Fitting a nanobody to the Toprim domain of RecR

How does a protein grip a surface that offers few large, oily side chains? Our site, on the Toprim domain of the recombination protein RecR from Yersinia pestis, lies where two helices run through loops into strands. It mixes small, polar and acidic residues with some hydrophobic ones, and any polar group a binder covers needs a partner to replace the water it loses.

The target sequence: GQICVVESPADIHAIEQTGQFGGRYFVLMGHLSPMDGIGPGDIGLDLLEKRLSTEAISEVILATNPTVEGDATANYIGQMCGQYGILASRIAHGVP

The starting nanobody: EVQLVESGGGLVQTGDSLRLSCAASGSTFGINAMAWFRQAPGKQRELVARVISSGLLNYADFAKVRFTISRDTAKQTVYLQMSSLRPEDTAVYYCAVLKGNELYWGQGTQVTVSS

This is the structural model for those sequences.
């Protein structure tokens, strides 16, 4: 199955309104911010990693915000997915 | 770049076992994972099992008890041992590898389980 990673619960509504995604969601508790001292453990990436290691996930959709921080978060998660053999795709929130 | 050839499919009866094989050739350096997917008629392709380069295994819930994935790294070959087969296991089984954040697919091998 697929997991779509978003920064907040509100993002789920935006993606559900497209009608094009039927998988599960993972809601981060923010984004990476080295300037603010916010690292992977602060936004729930340890929980995401546990799911990647234990579940039969076929693809992760990276739907973090189109900001410097959202792109940095997506890049980090993409590298983590590669370690677990999971295809990672980056999408913009500007849906069809 | 990566070419995958599946074998071992066929027609069997409920309760039988089958062993699927998939040989990878071509540009096989840097393969992160080898996996089996299946697609039944009218259904979406679904992950059956995956082995990653570290040796970690993932199984779909339906496969956890009855199927075993294994890899021969020297031969760049992945296997799927299927036991206690049921009619709902009828599908085309596809080998896949992940390299460079791209999935490469085999042509598929048909598994048909009669009641």
């Amino acid at each position: 199955g697929q997991i779509c990673v978003v920064e907040s619960p509100a993002d789920i509504h935006a993606i559900e309104q497209t009608g094009q995604f039927g998988g599960r969601y993972f809601v981060l508790m923010g984004h990476l911010s080295p300037m603010d001292g916010i690292g992977p453990g602060d936004i729930g990436l340890d929980l995401l990693e546990k799911r990647l290691s234990t579940e039969a996930i076929s693809e992760v959709i990276l739907a973090t915000n189109p900001t410097v921080e959202g792109d940095a978060t997506a890049n980090y998660i993409g590298q983590m997915c590669g370690q677990y053999g999971i295809l990672a795709s980056r999408i913009a929130h500007g849906v069809p | 770049e990566v070419q995958l050839v599946e074998s071992g499919g066929g027609l069997v009866q409920t309760g039988d076992s089958l062993r699927l094989s998939c040989a990878a050739s071509g540009s096989t350096f840097g393969i992160n994972a080898m996996a089996w997917f299946r697609q039944a008629p009218g259904k979406q392709r679904e992950l059956v099992a995956r082995v990653i380069s570290s040796g970690l295994l993932n199984y779909a819930d339906f496969a956890k008890v009855r199927f075993t994935i294994s890899r021969d790294t020297a031969k760049q070959t992945v296997y799927l041992q299927m036991s206690s087969l049921r009619p709902e296991d009828t599908a085309v089984y596809y080998c896949a590898v992940l390299k460079g954040n791209e999935l490469y697919w085999g042509q598929g091998t048909q598994v048909t389980v009669s009641s």

Every structure here is computed, and every verdict on binding comes from a prediction rather than a measurement. Residues are numbered sequentially along each chain, without an antibody numbering scheme. Each round mutates the baseline, the best nanobody so far.

Q: Is the nanobody predicted to be a worse binder after A33V and L98N?

A: Yes, far worse. In the baseline, A33 of CDR1 rests against target G85, and L98 of CDR3 covers target G85, I86 and L87. The mutant cannot be placed reliably on the target. Valine may crowd a tight spot, or asparagine may be too polar for that patch; we cannot separate the two.

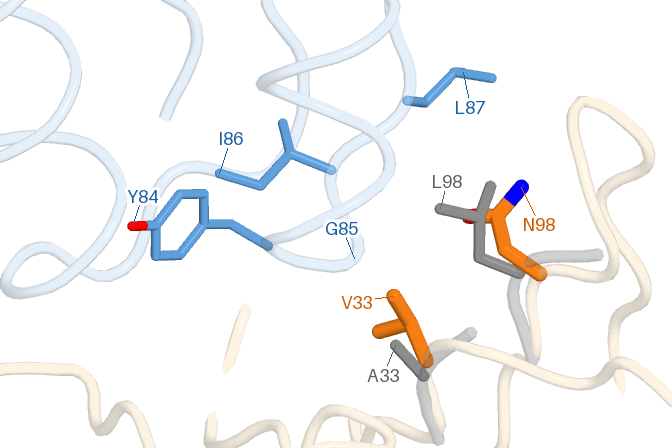
A33V and L98N on the earlier pose near target G85, I86 and L87, with old side chains gray, new ones orange and target residues blue. Each close-up shows one of several predicted models, with close polar atoms joined by dashes; the description keeps to bonds found in a majority of the models.

Q: Would E102Y be expected to raise or lower binding?

A: Lower it sharply, most likely. E102 in CDR3 only grazes target L87, yet with tyrosine no convincing complex emerges. So faint a contact does not explain the loss.

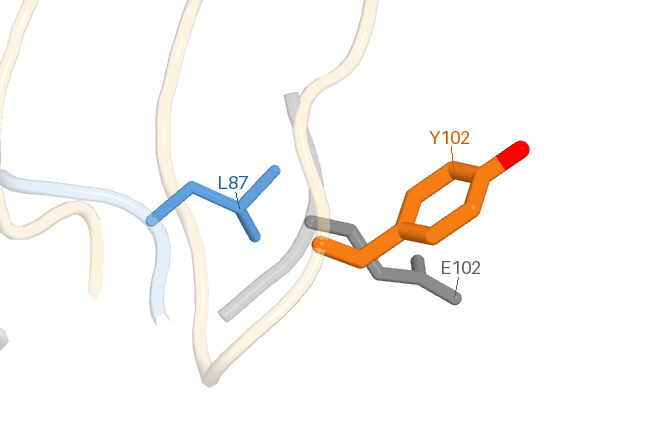
E102Y beside target L87.

Q: Could I52L with N58L weaken the modelled interaction?

A: Yes, it likely weakens it greatly, leaving no dependable pose. In CDR2, I52 lies against target Y84, and N58 hydrogen-bonds to the backbone of target S53. A leucine side chain cannot make that bond, and at 52 it branches differently from isoleucine. Either change could be responsible.

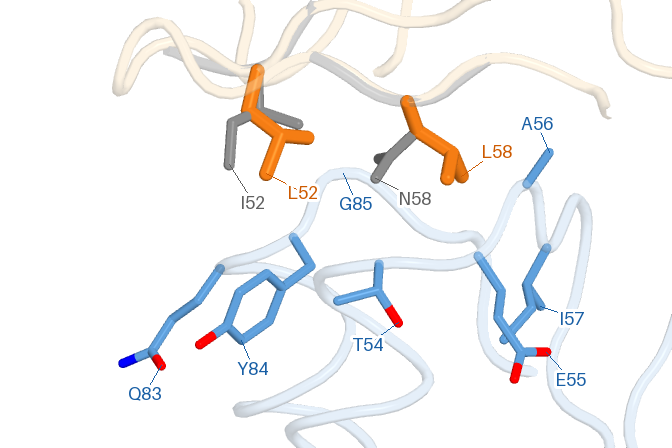
I52L and N58L on the earlier pose, near target T54 to I57 and Q83 to G85.

Q: Does L56Y make a worse predicted binder than the baseline?

A: Yes, much worse. L56 in CDR2 nestles against target S53 and Y84, at the ends of the helices. The mutant's placement is uncertain, perhaps because a rigid ring is too bulky there.

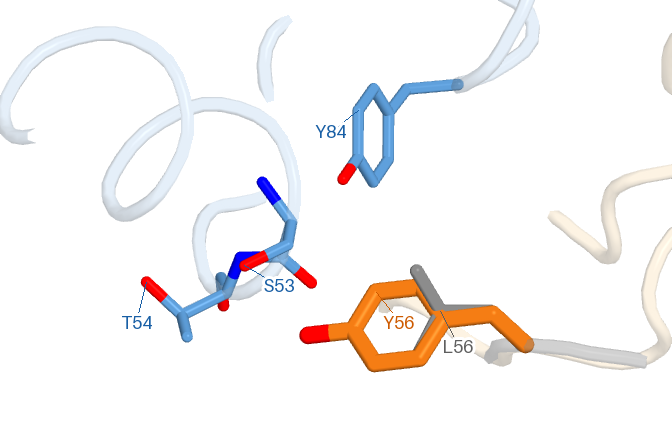
L56Y on the earlier pose, with target S53, T54 and Y84.

Q: Should we expect N101W to raise or lower binding?

A: Lower it, by a wide predicted margin. N101 in CDR3 hydrogen-bonds to the backbone of target A88, in a strand. Tryptophan yields no trustworthy complex, plausibly because its large ring cannot stand in for a compact amide.

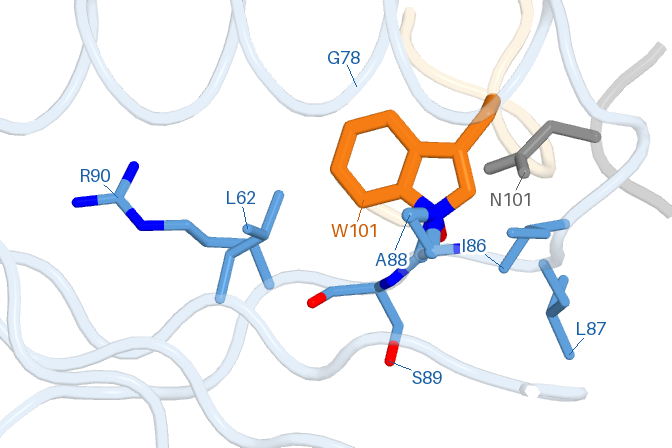
N101W near target L62, G78 and I86 to R90.

Q: Could L103T weaken the interaction?

A: Yes, it is predicted to weaken it severely. L103 in CDR3 leans on target L87, leucine against leucine, and the mutant finds no clear position. Threonine may be too short and polar to maintain that contact.

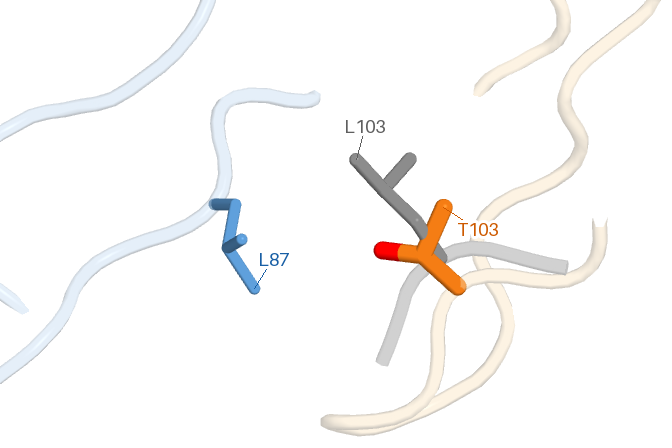
L103T on the earlier pose, beside target L87.

Q: Is the nanobody a worse binder after G100A?

A: No, it is predicted to bind better, and G100A joins the baseline. Neither glycine nor alanine at this CDR3 position keeps a contact with the target, so the contacts offer no explanation. Alanine allows fewer backbone shapes and may steady the loop.

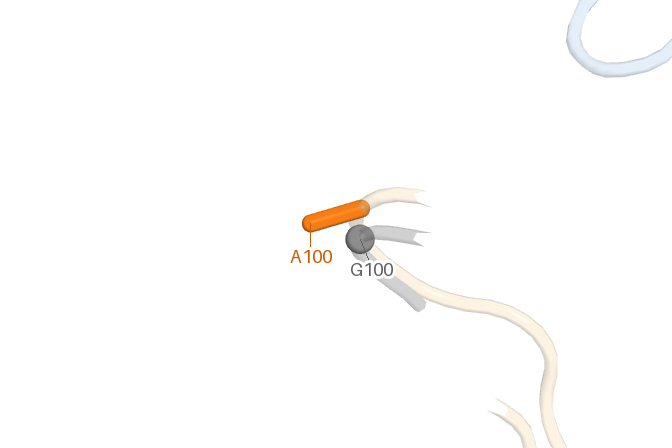
G100A, with no target residue close enough to draw.

Q: Relative to this baseline, would I52Y raise or lower predicted binding?

A: Lower it, and steeply. Binder I52 sits against target Y84, whereas the mutant has no reliable fit. Aromatic rings can stack, but they need room and a suitable angle, which this spot may not provide.

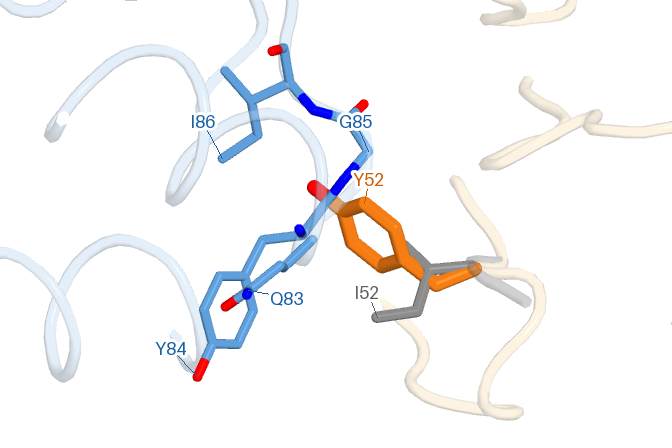
I52Y on the earlier pose, near target Q83 to I86.

Q: Could E102R weaken the interaction?

A: Unlikely; it is predicted to strengthen it, so we carry E102R forward. Arginine brushes target L87 just as glutamate does, and no new contact accounts for the gain. Trading a negative charge for a positive one may suit a site that includes the target's acidic E55 and E59.

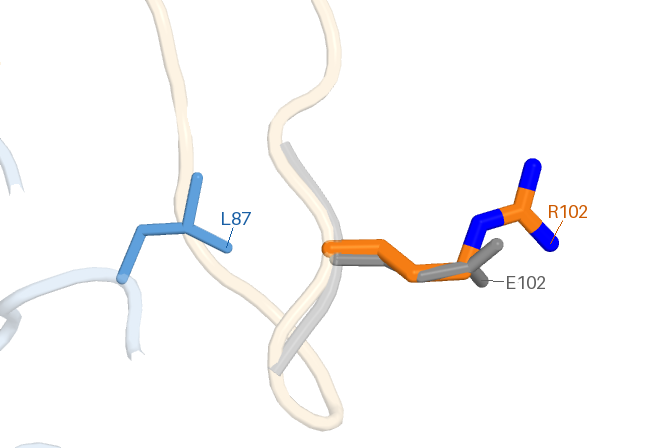
E102R beside target L87.

Q: Does N101L leave us with a worse binder?

A: Yes, far worse in the prediction, with no credible pose. Leucine is close to asparagine in size, but its side chain cannot hydrogen-bond to the backbone of target A88. That suggests the trouble with tryptophan goes beyond bulk.

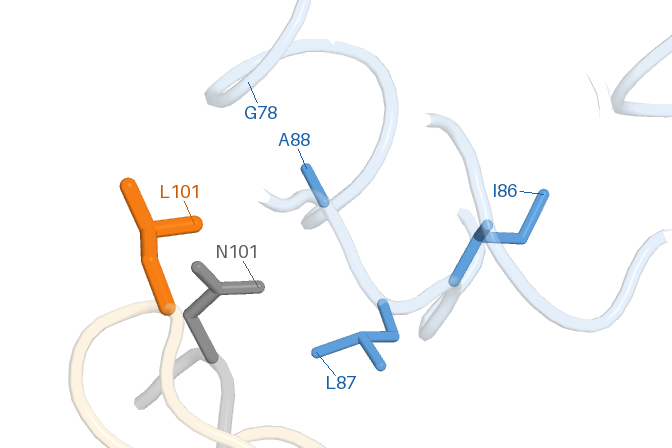
N101L near target G78, I86, L87 and A88.

Q: Would N32Q with L98S be expected to raise or lower binding?

A: Lower it greatly, most likely, and the complex becomes uncertain. N32 in CDR1, initially hydrogen-bonded to the backbone of target G82, now only skims G82 and G85. Binder L98 still covers target G85 to L87. Losing that cover to a small, polar serine is a plausible cause, though this round isolates neither mutation.

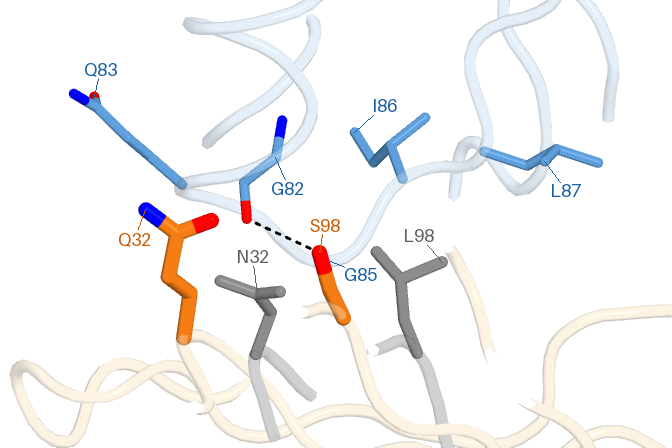
N32Q and L98S near target G82, G85, I86 and L87.

Q: Could Y59L with L103R weaken the interaction?

A: Unlikely; computed binding improves, and both enter the baseline. Position 59 in CDR2 hardly reaches target A56 before or after. R103 keeps the contact with target L87 and adds a hydrogen bond to the backbone of target S58, while binder N58 gains contact with target E55. Arginine's long stem may supply packing that threonine cannot, leaving its tip free to bond. Still, the gain belongs to the pair.

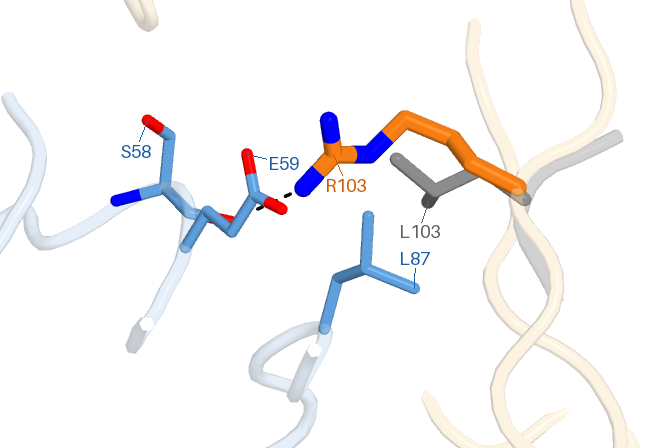
L103R with target S58, E59 and L87.

Q: Is the nanobody a worse binder after N32Y?

A: Yes, predicted binding is far worse. Both asparagine and tyrosine make only glancing contact with target G82, so the contacts leave this large drop unexplained.

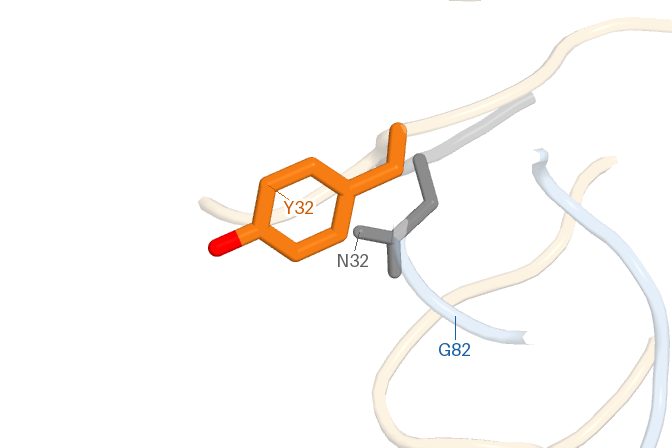
N32Y beside target G82.

Q: Would R102K raise or lower binding?

A: Neither; predicted binding stays about the same, and we keep R102. Lysine touches target L87 as lightly as arginine does. Their similar showing fits the idea that positive charge is what helps here.

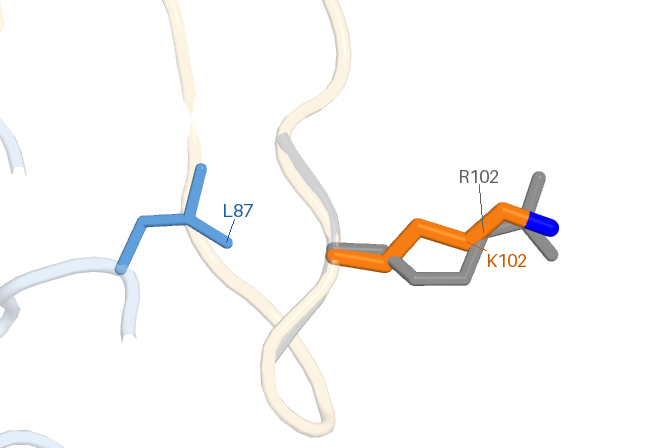
R102K beside target L87.

Q: Could N101V weaken the interaction?

A: Yes, a large loss is expected. Baseline N101 both presses against target A88 and bonds to its backbone. Valine does neither and merely grazes target L87, which again points to a need for the amide.

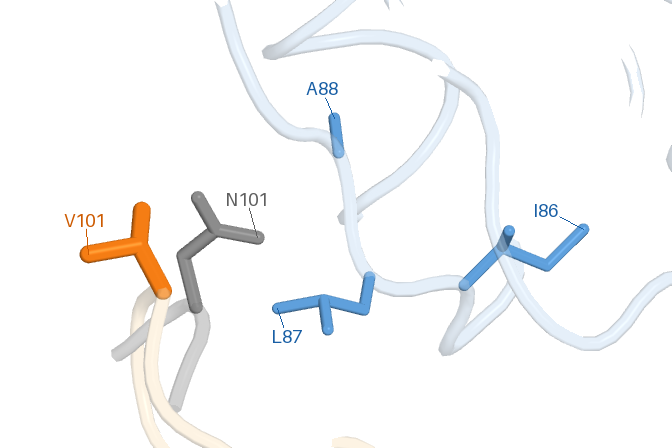
N101V near target I86, L87 and A88.

Q: Does L56S give a worse binder than the baseline?

A: Yes, it is predicted to bind worse. Serine gives up leucine's hold on target S53 and Y84, and binder N58 loses its contact with target E55. With tyrosine apparently too large and serine too small, this position seems to suit a medium hydrophobic side chain.

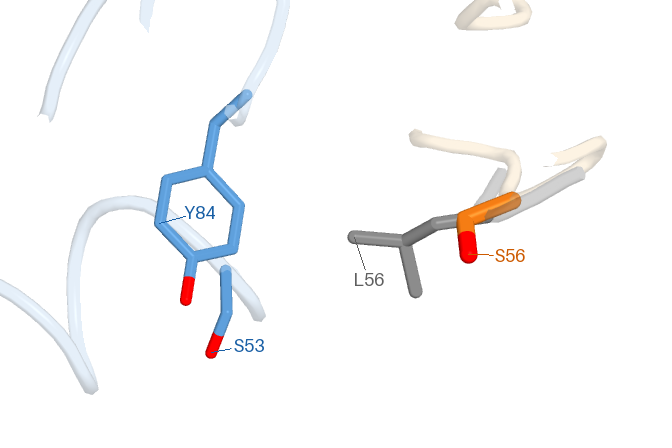
L56S with target S53 and Y84.

Q: Would A33S with R50K be expected to raise or lower binding?

A: Lower it, most likely, so the baseline stands. S33 stays against target G85 and adds a hydrogen bond to its backbone. In CDR2, K50 keeps arginine's bond to the backbone of target I57 and adds one to that of Y84, but loses the packing against G85 and I86. Binder L47 and N58 also gain contact with target I57 and A56, respectively. The lost packing, or the cost of burying a hydroxyl, may outweigh these additions; neither mutation is tested alone.

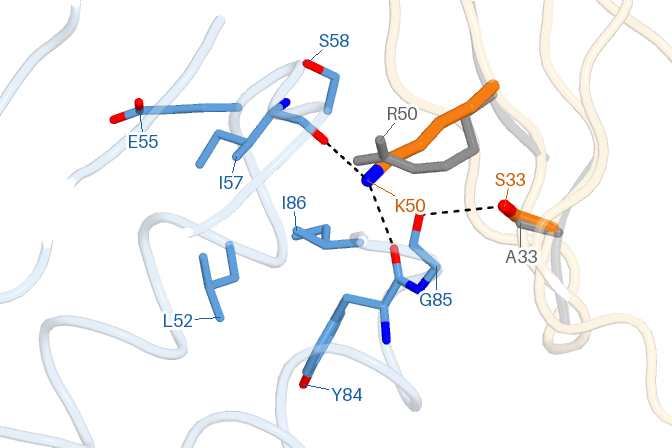
A33S and R50K near target I57, Y84, G85 and I86.

The best design overall carries Y59L, G100A, E102R and L103R. It is predicted to bind far better than the starting nanobody, with moderate confidence in its modelled interface.

Its sequence: EVQLVESGGGLVQTGDSLRLSCAASGSTFGINAMAWFRQAPGKQRELVARVISSGLLNLADFAKVRFTISRDTAKQTVYLQMSSLRPEDTAVYYCAVLKANRRYWGQGTQVTVSS

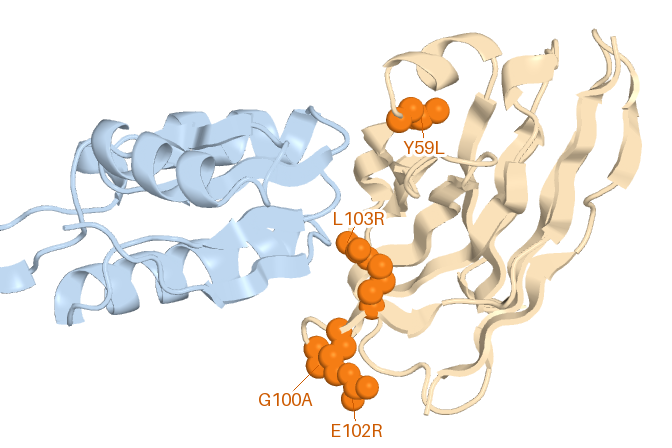
The final complex, with the target pale blue, the binder pale orange and the side chains that differ from the start as orange spheres.

So what does this target want? The predictions favor polar side chains that reach its backbone: binder R50 to target I57, N58 to S53, N101 to A88 and R103 to S58. Around those bonds they favor closely fitted hydrophobic contacts, with a small A33 against target G85, medium aliphatic I52 and L56 against Y84, and L98 across G85 to L87. Framework F37 and L47 also rest against target S58, though no round tests them.

At the margin, the predictions favor alanine over glycine at binder position 100 and a positive charge at 102; leucine at 59 is supported only together with R103. They disfavor hydrophobic replacements for N101, shorter polar residues at 56 and 103, and tyrosine at 32, 52, 56 or 102, even where the original residue scarcely meets the target. Polar replacements for L98 also look risky, although that evidence comes only from paired mutations.